Designing a nanobody against SdhE

A tryptophan, set on a helix among arginines, marked the binding site on the FAD assembly factor SdhE from Alcanivoracaceae. Nobody made or assayed these binders, so every structure and binding effect described here is a prediction.

Target sequence: MSLADLKRRYRWQCRRGASEVEVVLYGYLDHHFEQDSEANRALFPKLLECADVDMLEWFTARSEPQDLELRAYVRHILGLVSTPS

Starting nanobody: QVQLVESGGGLVQAGGSLRLSCAASERTISDYNMGWFRQAPGKEREFVAAIDVSGGYIDYADSVKGRFTISRDNNKNTISLQMNSLKPEDTAVYYCAALLHRGYYSGLPREIHWGQGTQVTVSS

Folding the sequences together gives this model.
């Protein structure tokens, strides 16, 4: 499966009807995912399985993931999408 | 939970056409983003086409763009895949997929609902 086709699958999974979550997920997927490390890209499907209410709290800085690997990944994503240069 | 049943698969010569159908039950598809995926022997399941809840966003894998057309009919509770100019490389089990599009935040993990699949075989 090409990386472009993998992104299309993930983009379909990002369409959740939760606009605040979608903005962050789309911003990362569309602009940063391909250039990210293989290790980080492997975490994206794990993030996509998380509940919308949890991601809303994480993406609005009300809480962080308890899992340390996912926590680092969420911080990484927010750094990329919140301060585009 | 939404139940999905694919039909319309079969054996076809290269250059031919098939129309796959996916009938949904237990839920209306009007609240679902829908898609088609396929899996060839020895390969991972791959994206083919997607259509969102509104029908306004449609996307295709590069390998099928211009040859395949996804559509949805919320009144008949079906989605379809028109497959033209078929190639032997299109041989696979084709799966209908649904992902609920909520207008509110859910505390539940998100999961894809899959059909059982329909075999498409394209001979040269």
């Amino acid at each position: 499966m090409s990386l472009a086709d993998l992104k299309r699958r993930y983009r379909w999974q990002c369409r959740r009807g939760a606009s605040e979550v979608e903005v962050v997920l789309y911003g990362y997927l569309d602009h940063h995912f391909e250039q990210d490390s293989e290790a980080n890209r492997a975490l994206f499907p794990k993030l996509l399985e998380c509940a919308d209410v949890d991601m809303l709290e994480w993406f609005t800085a009300r809480s962080e993931p308890q899992d340390l690997e996912l926590r680092a990944y969420v911080r990484h994503i927010l750094g990329l999408v919140s301060t585009p240069s | 939970q939404v139940q999905l049943v694919e039909s319309g698969g079969g054996l076809v010569q290269a250059g031919g056409s098939l129309r796959l159908s996916c009938a949904a039950s237990e839920r209306t598809i009007s609240d679902y983003n829908m898609g088609w995926f396929r899996q060839a022997p020895g390969k991972e399941r791959e994206f083919v086409a997607a259509i969102d809840v509104s029908g306004g966003y449609i996307d295709y894998a590069d390998s099928v763009k211009g040859r395949f057309t996804i559509s949805r009919d919320n009144n008949k509770n079906t989605i379809s895949l028109q497959m033209n100019s078929l190639k032997p490389e299109d041989t696979a089990v084709y799966y209908c997929a649904a992902l609920l599009h909520r207008g509110y935040y859910s505390g539940l993990p998100r999961e894809i609902h899959w059909g059982q699949g329909t075999q498409v075989t394209v001979s040269s």

Numbering runs sequentially along each chain, not by an antibody scheme. The starting nanobody surrounded the target's Trp12 with framework and CDR side chains and offered aspartates to the target's Arg8 and Arg15. Below, mutated residues always belong to the binder, and the residues they touch belong to the target unless stated otherwise.

1. The first mutant carried arginine in place of Tyr104, a CDR3 residue that grazed Gly17. Its predicted affinity about equalled that of the starting design, which was retained. The arginine formed a salt bridge with Glu20, but such exposed pairs often add little.

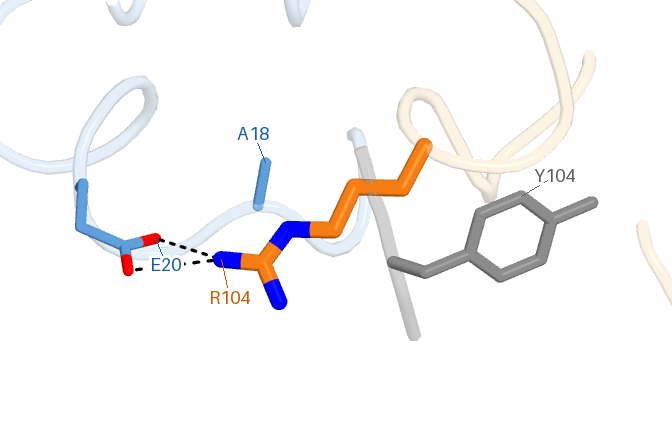
Arginine in place of Tyr104 near Ala18 and Glu20, with the old side chain gray, the new one orange and target residues blue. Dashes in these pictures mark polar contacts in a single prediction; some don't hold up in repeat predictions, and the text doesn't count them.

2. Histidine in place of Tyr57, in CDR2, replaced a ring that hydrogen-bonded to Arg11 and lay against Arg15. It produced equivalent modelled binding and was not kept. Packing on Arg15 survived, while the Arg11 bond and binder Asp59's salt bridge with Arg8 disappeared, suggesting neither was indispensable.

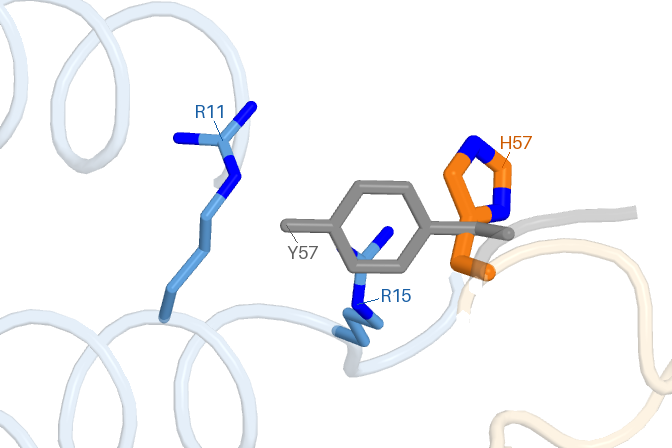
Histidine in place of Tyr57, with target Arg11 and Arg15.

3. This mutant combined tryptophan in place of both Asp59 and Arg102 with isoleucine in place of Gly107. Asp59 had paired with Arg8, Arg102 had brushed Arg16, and Gly107 had skimmed Ala51 and Val53. There was reason to expect much weaker binding. No reliable pose emerged; the added bulk may not have fitted, but no single mutation could be blamed.

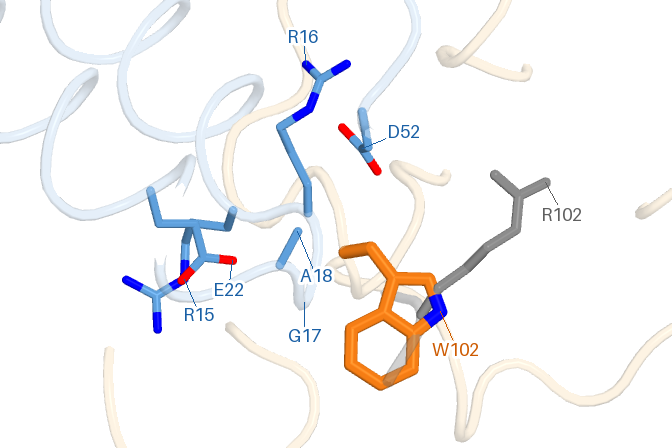
Tryptophan in place of Arg102, overlaid on the earlier pose near target Arg15, Arg16 and Gly17.

4. Tryptophan in place of Tyr57 came with phenylalanine in place of both Leu108 and Arg110. Tyr57 had contacted Arg11 and Arg15, Leu108 had grazed Ala51, and Arg110 had bonded to Arg16, Glu49 and Asp52. Predicted affinity matched the starting design's, so nothing changed. The tryptophan packed on Arg11, Trp12 and Arg15, and Phe110 on Gln13 and Arg16, perhaps offsetting the lost polar bonds.

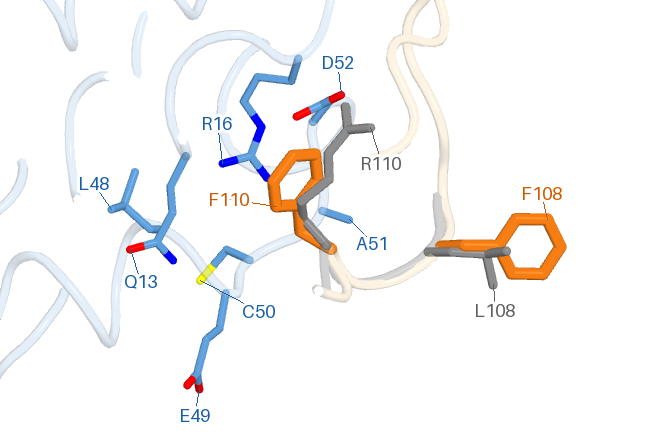
Phenylalanine in place of Arg110 and Leu108, near target Gln13, Arg16 and Ala51.

5. Tyrosine in place of Asn33 enlarged a CDR1 residue that packed on Trp12 and hydrogen-bonded to the Arg15 backbone. It produced looser predicted binding and was discarded. The complex could not be placed with confidence, and a ring was probably too large here.

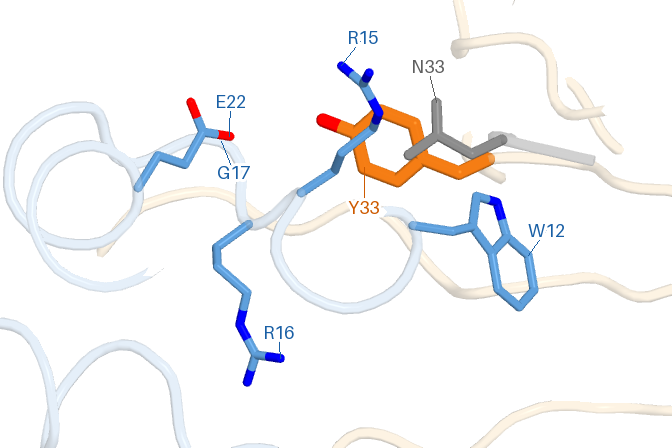
Tyrosine in place of Asn33, with target Trp12 and Arg15.

6. Histidine in place of Glu111 altered a CDR3 residue with no steady target contact. There was reason to expect stronger binding, and this became the best design so far. The histidine lightly touched Glu49, and binder Arg102 gained a backbone hydrogen bond with Gly17. Removing a negative charge near Glu49 plausibly helped.

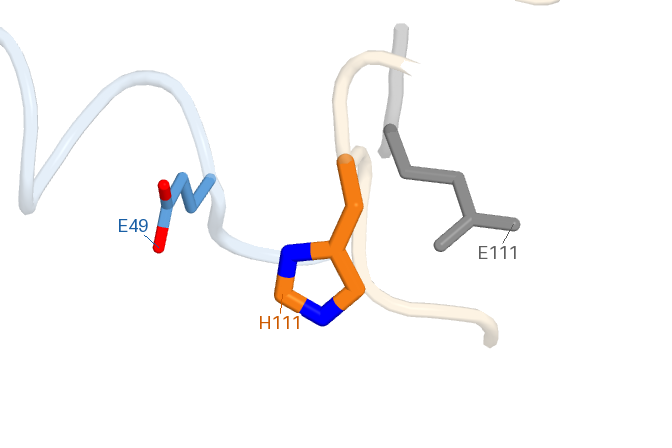
Histidine in place of Glu111, with target Glu49.

7. Alanine in place of Ile112 shortened a CDR3 side chain resting on Trp12 and Gln13. Its predicted affinity trailed far behind that of the best design so far. No dependable pose remained, probably because the tryptophan lost part of its hydrophobic cover.

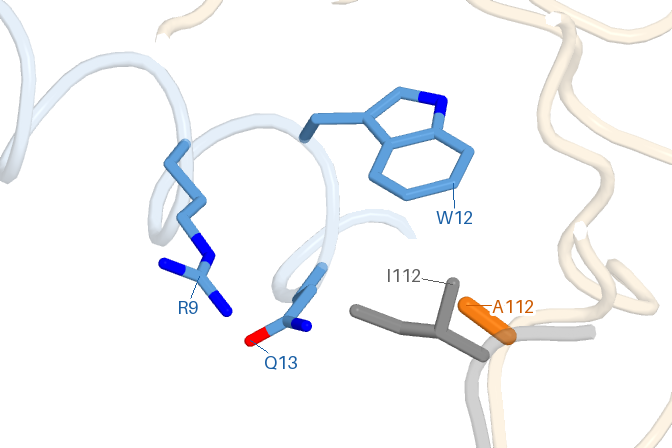
Alanine in place of Ile112, with target Trp12 and Gln13.

8. Lysine in place of Leu99 changed another CDR3 residue packed against Trp12 and Gln13. It produced much looser modelled binding and was dropped. With no trustworthy pose, one could only suspect that the new charge sat badly among the target's Arg16 and the binder's own Arg110.

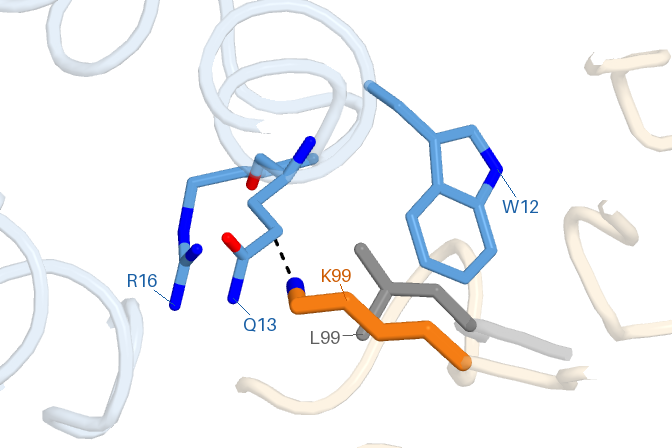
Lysine in place of Leu99, with target Trp12, Gln13 and Arg16.

9. Tryptophan in place of both Tyr57 and Tyr105 accompanied aspartate in place of Arg110. Tyr57 had rested on Arg15; Tyr105 on Ala18, Val21, Asp52 and Leu56; and Arg110 had formed a salt bridge with Asp52. Binding was expected to be far weaker, and no convincing pose was found. Aspartate may have been repelled by the target's Glu49 and Asp52, though its effect was not isolated.

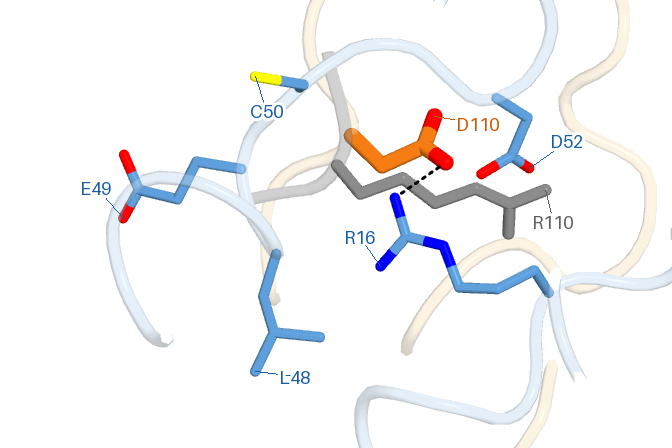
Aspartate in place of Arg110, with target Arg16, Glu49 and Asp52.

10. This mutant had valine in place of both Gly35 and Ala50, which bordered Trp12, and lysine in place of Tyr105, which covered the patch around Val21 and Leu56. Its predicted affinity trailed that of the best design so far. The binder adopted a different pose, with the valines grazing Ala61 and the lysine making no lasting contact. Crowding at Trp12 or loss of the tyrosine's packing could have displaced it.

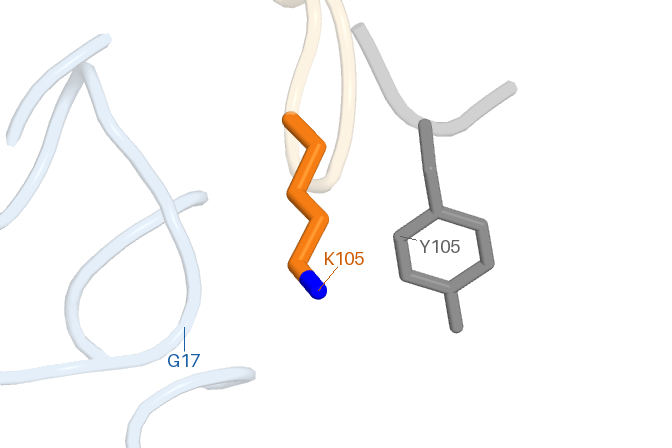
Lysine in place of Tyr105 near target Gly17, with the old binder overlaid on the new pose.

11. Glycine in place of both His101 and Ser106 joined proline in place of Ile112. His101 had lain along Arg15, Arg16 and Gly17, Ser106 had made backbone bonds with Asp52 and Val53, and Ile112 had covered Trp12 and Gln13. The combination produced far looser predicted binding and no credible pose. Losing the isoleucine may have sufficed, as in mutant 7, and the glycines may have slackened CDR3.

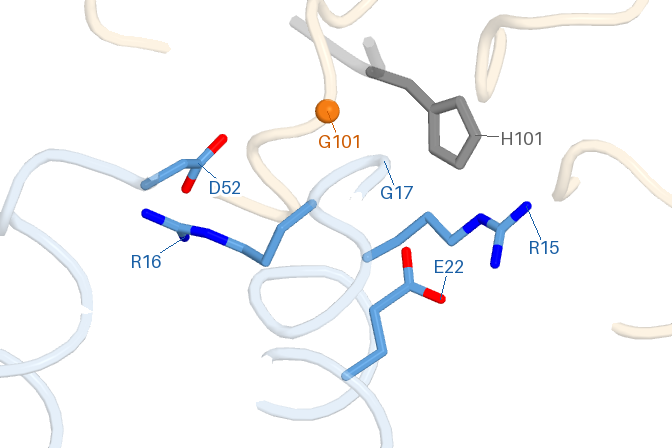
Glycine in place of His101, with target Arg15, Arg16 and Gly17.

12. Asparagine in place of Arg110 removed a charge that paired with Asp52 but lay close to Arg16. There was reason to expect neither stronger nor weaker binding, and it was not kept. The backbone bond with Glu49 persisted, although binder Arg102 lost its bond to Gly17. The arginine's attraction and repulsion may have roughly cancelled.

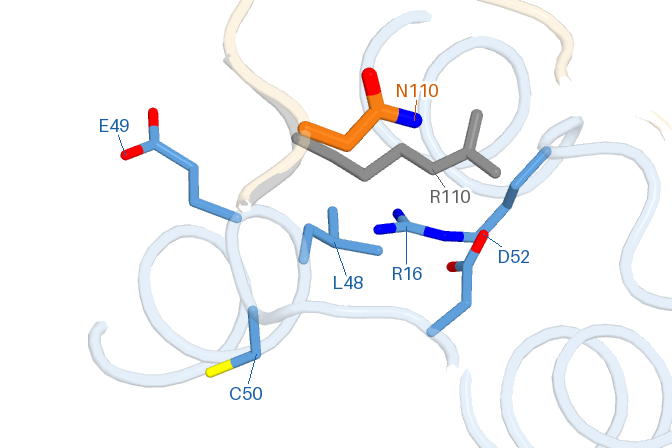
Asparagine in place of Arg110, with target Arg16, Glu49 and Asp52.

13. Here came serine in place of Asn33, arginine in place of Gly103 and aspartate in place of Gly107. Asn33 had engaged Trp12 and Arg15, while the glycines had only brushed Gly17, Ala51 and Val53. Predicted affinity equalled that of the best design so far, which stood. Serine still packed on Trp12 without the Arg15 bond, and the new charges touched little, suggesting that a small residue sufficed at position 33.

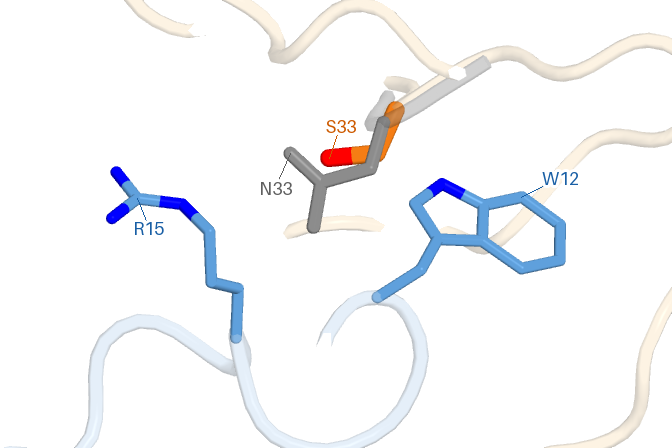
Serine in place of Asn33, with target Trp12 and Arg15.

14. Lysine in place of Ala97 lengthened a residue at the base of CDR3 that packed on Trp12. It produced much looser computed binding and was discarded. No pose was secure, and there was probably no room for a long, charged side chain.

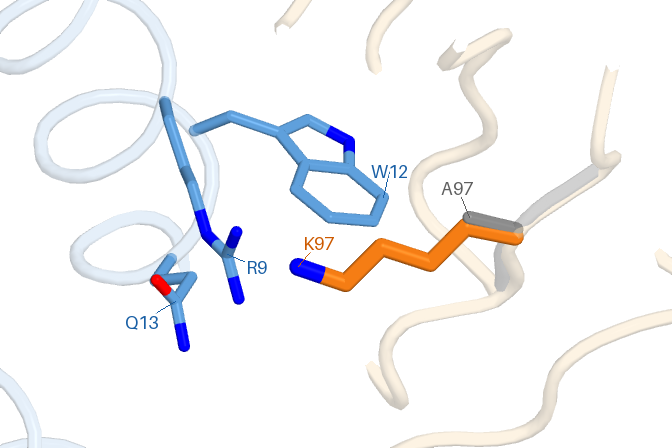
Lysine in place of Ala97, overlaid on the earlier pose near target Arg9, Trp12 and Gln13.

15. This mutant combined lysine in place of Leu99, arginine in place of Tyr104 and asparagine in place of Arg110. Leu99 had packed on Trp12 and Gln13, Tyr104 had grazed Gly17 and Asp52, and Arg110 had engaged Arg16, Glu49 and Asp52. There was reason to expect stronger binding, and all three were carried forward. Lysine kept the leucine's packing and added a salt bridge with Glu49 and hydrogen bonds to Gln13 and the Leu48 backbone. Arg104 rested on Ala18, and Asn110 on Arg16. None of these mutations had helped alone; perhaps removing Arg110 made the lysine's charge acceptable.

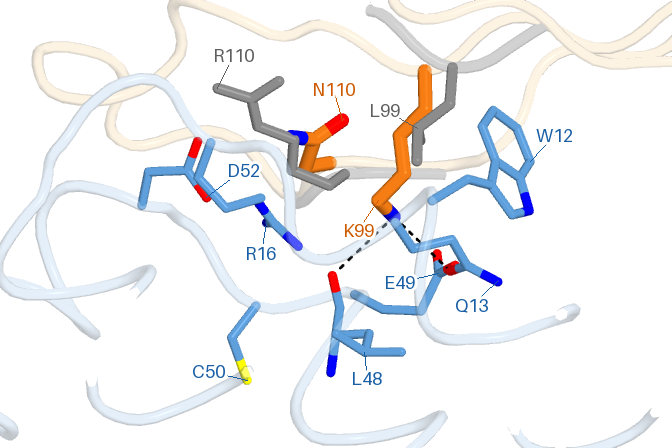
Asparagine in place of Arg110 and lysine in place of Leu99, with target Trp12, Gln13, Arg16 and Glu49.

16. Histidine in place of both Asn33 and Gly103 accompanied glutamine in place of the binder's Asp52. Asn33 had touched Trp12 and Arg15, Asp52 had paired with Arg15, and Gly103 had skimmed Arg16 and its surroundings. Predicted affinity fell far below that of the best design so far, with no reliable pose. A ring at position 33 and the loss of the salt bridge were both plausible causes.

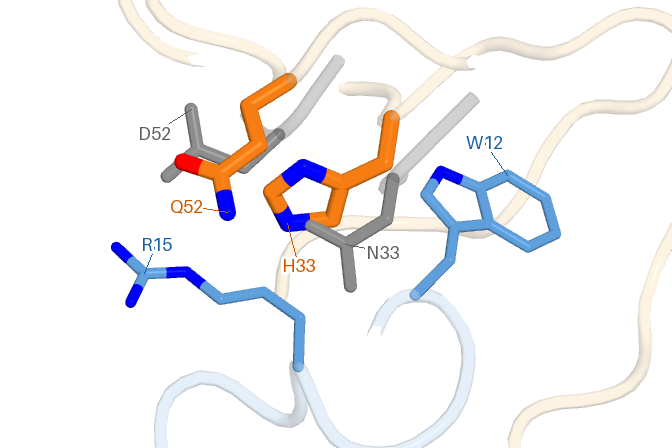
Histidine in place of Asn33 and glutamine in place of binder Asp52, with target Trp12 and Arg15.

17. Serine in place of His101 shrank a residue that packed on Arg15 and Gly17 and shared a backbone bond with Gly17. It produced tighter predicted binding and was kept. Serine preserved that bond and the Arg15 contact, while binder Asn33 gained a hydrogen bond to the Trp12 backbone. The smaller side chain may have let the loops settle closer.

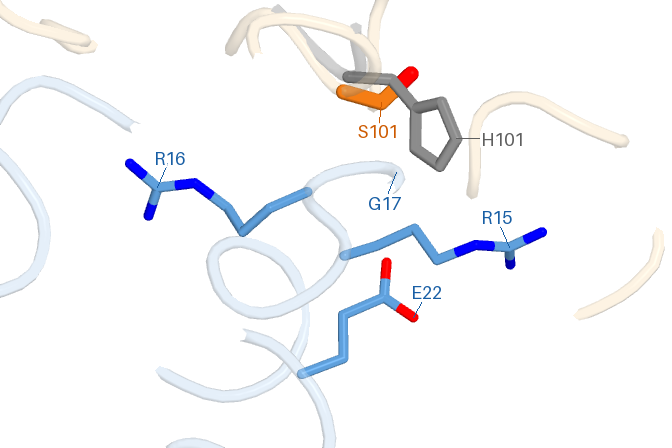
Serine in place of His101, with target Arg15, Arg16 and Gly17.

18. Arginine in place of Asp59 came with aspartate in place of Gly107 and lysine in place of His111. Asp59 had paired with Arg8, Gly107 had grazed Ala51 and Val53, and His111 had hydrogen-bonded to Glu49. Much weaker binding was expected, and no dependable pose appeared. Repulsion between the new arginine and the target's Arg8 was a likely but untested cause.

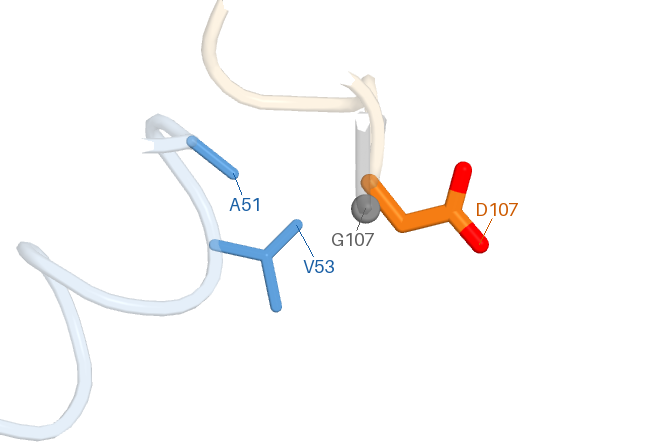
Aspartate in place of Gly107, with target Ala51 and Val53.

19. Phenylalanine in place of Arg102 changed a CDR3 residue that only brushed Arg16. Its predicted affinity trailed far behind that of the best design so far. The ring also just brushed Arg16, yet binder Lys99 lost its bonds to Gln13 and Glu49, and binder Asn33 its bond to Trp12. Local contacts did not explain this, though CDR3 may have shifted.

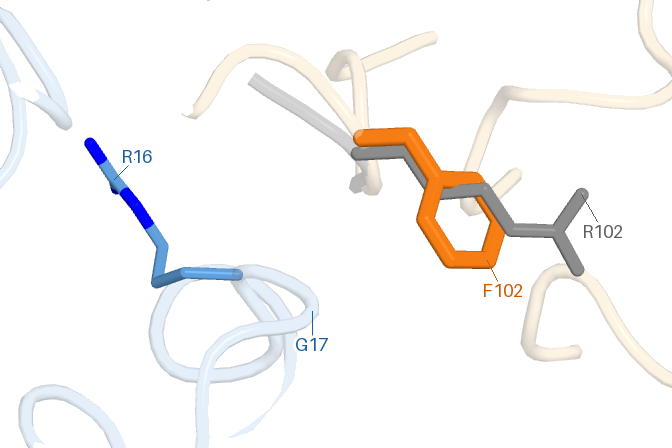
Phenylalanine in place of Arg102, with target Arg16 and Gly17.

The best design overall was mutant 17, whose predicted binding far exceeded that of the start. It carried Lys99, Ser101, Arg104, Asn110 and His111, all in CDR3.

Final nanobody: QVQLVESGGGLVQAGGSLRLSCAASERTISDYNMGWFRQAPGKEREFVAAIDVSGGYIDYADSVKGRFTISRDNNKNTISLQMNSLKPEDTAVYYCAAKLSRGRYSGLPNHIHWGQGTQVTVSS

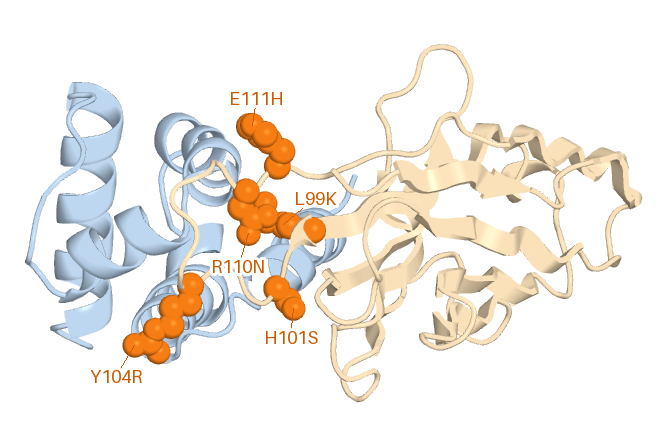
The final complex, with the target pale blue, the binder pale orange and the changed side chains as orange spheres.

The predictions favored a snug pocket for the target's Trp12, lined by the binder's Phe37, Phe47, Ala50, Ala97 and Ile112, with a small polar residue at position 33. In the best model, binder Asp59 and Asp62 met the target's Arg8, and binder Asp52 met its Arg15. Near the target's Glu49, the predictions favored histidine at 111, and lysine at 99 only in the company of Asn110 and Arg104. Beside the target's Arg15 and Gly17, they preferred serine to histidine at 101. They argued against bulk at 33 or 97, shortening Ile112, and an aromatic ring at 102. Less certainly, because these mutations came in groups, they disfavored removing the binder's aspartates opposite Arg8 and Arg15 or placing an acid at 110.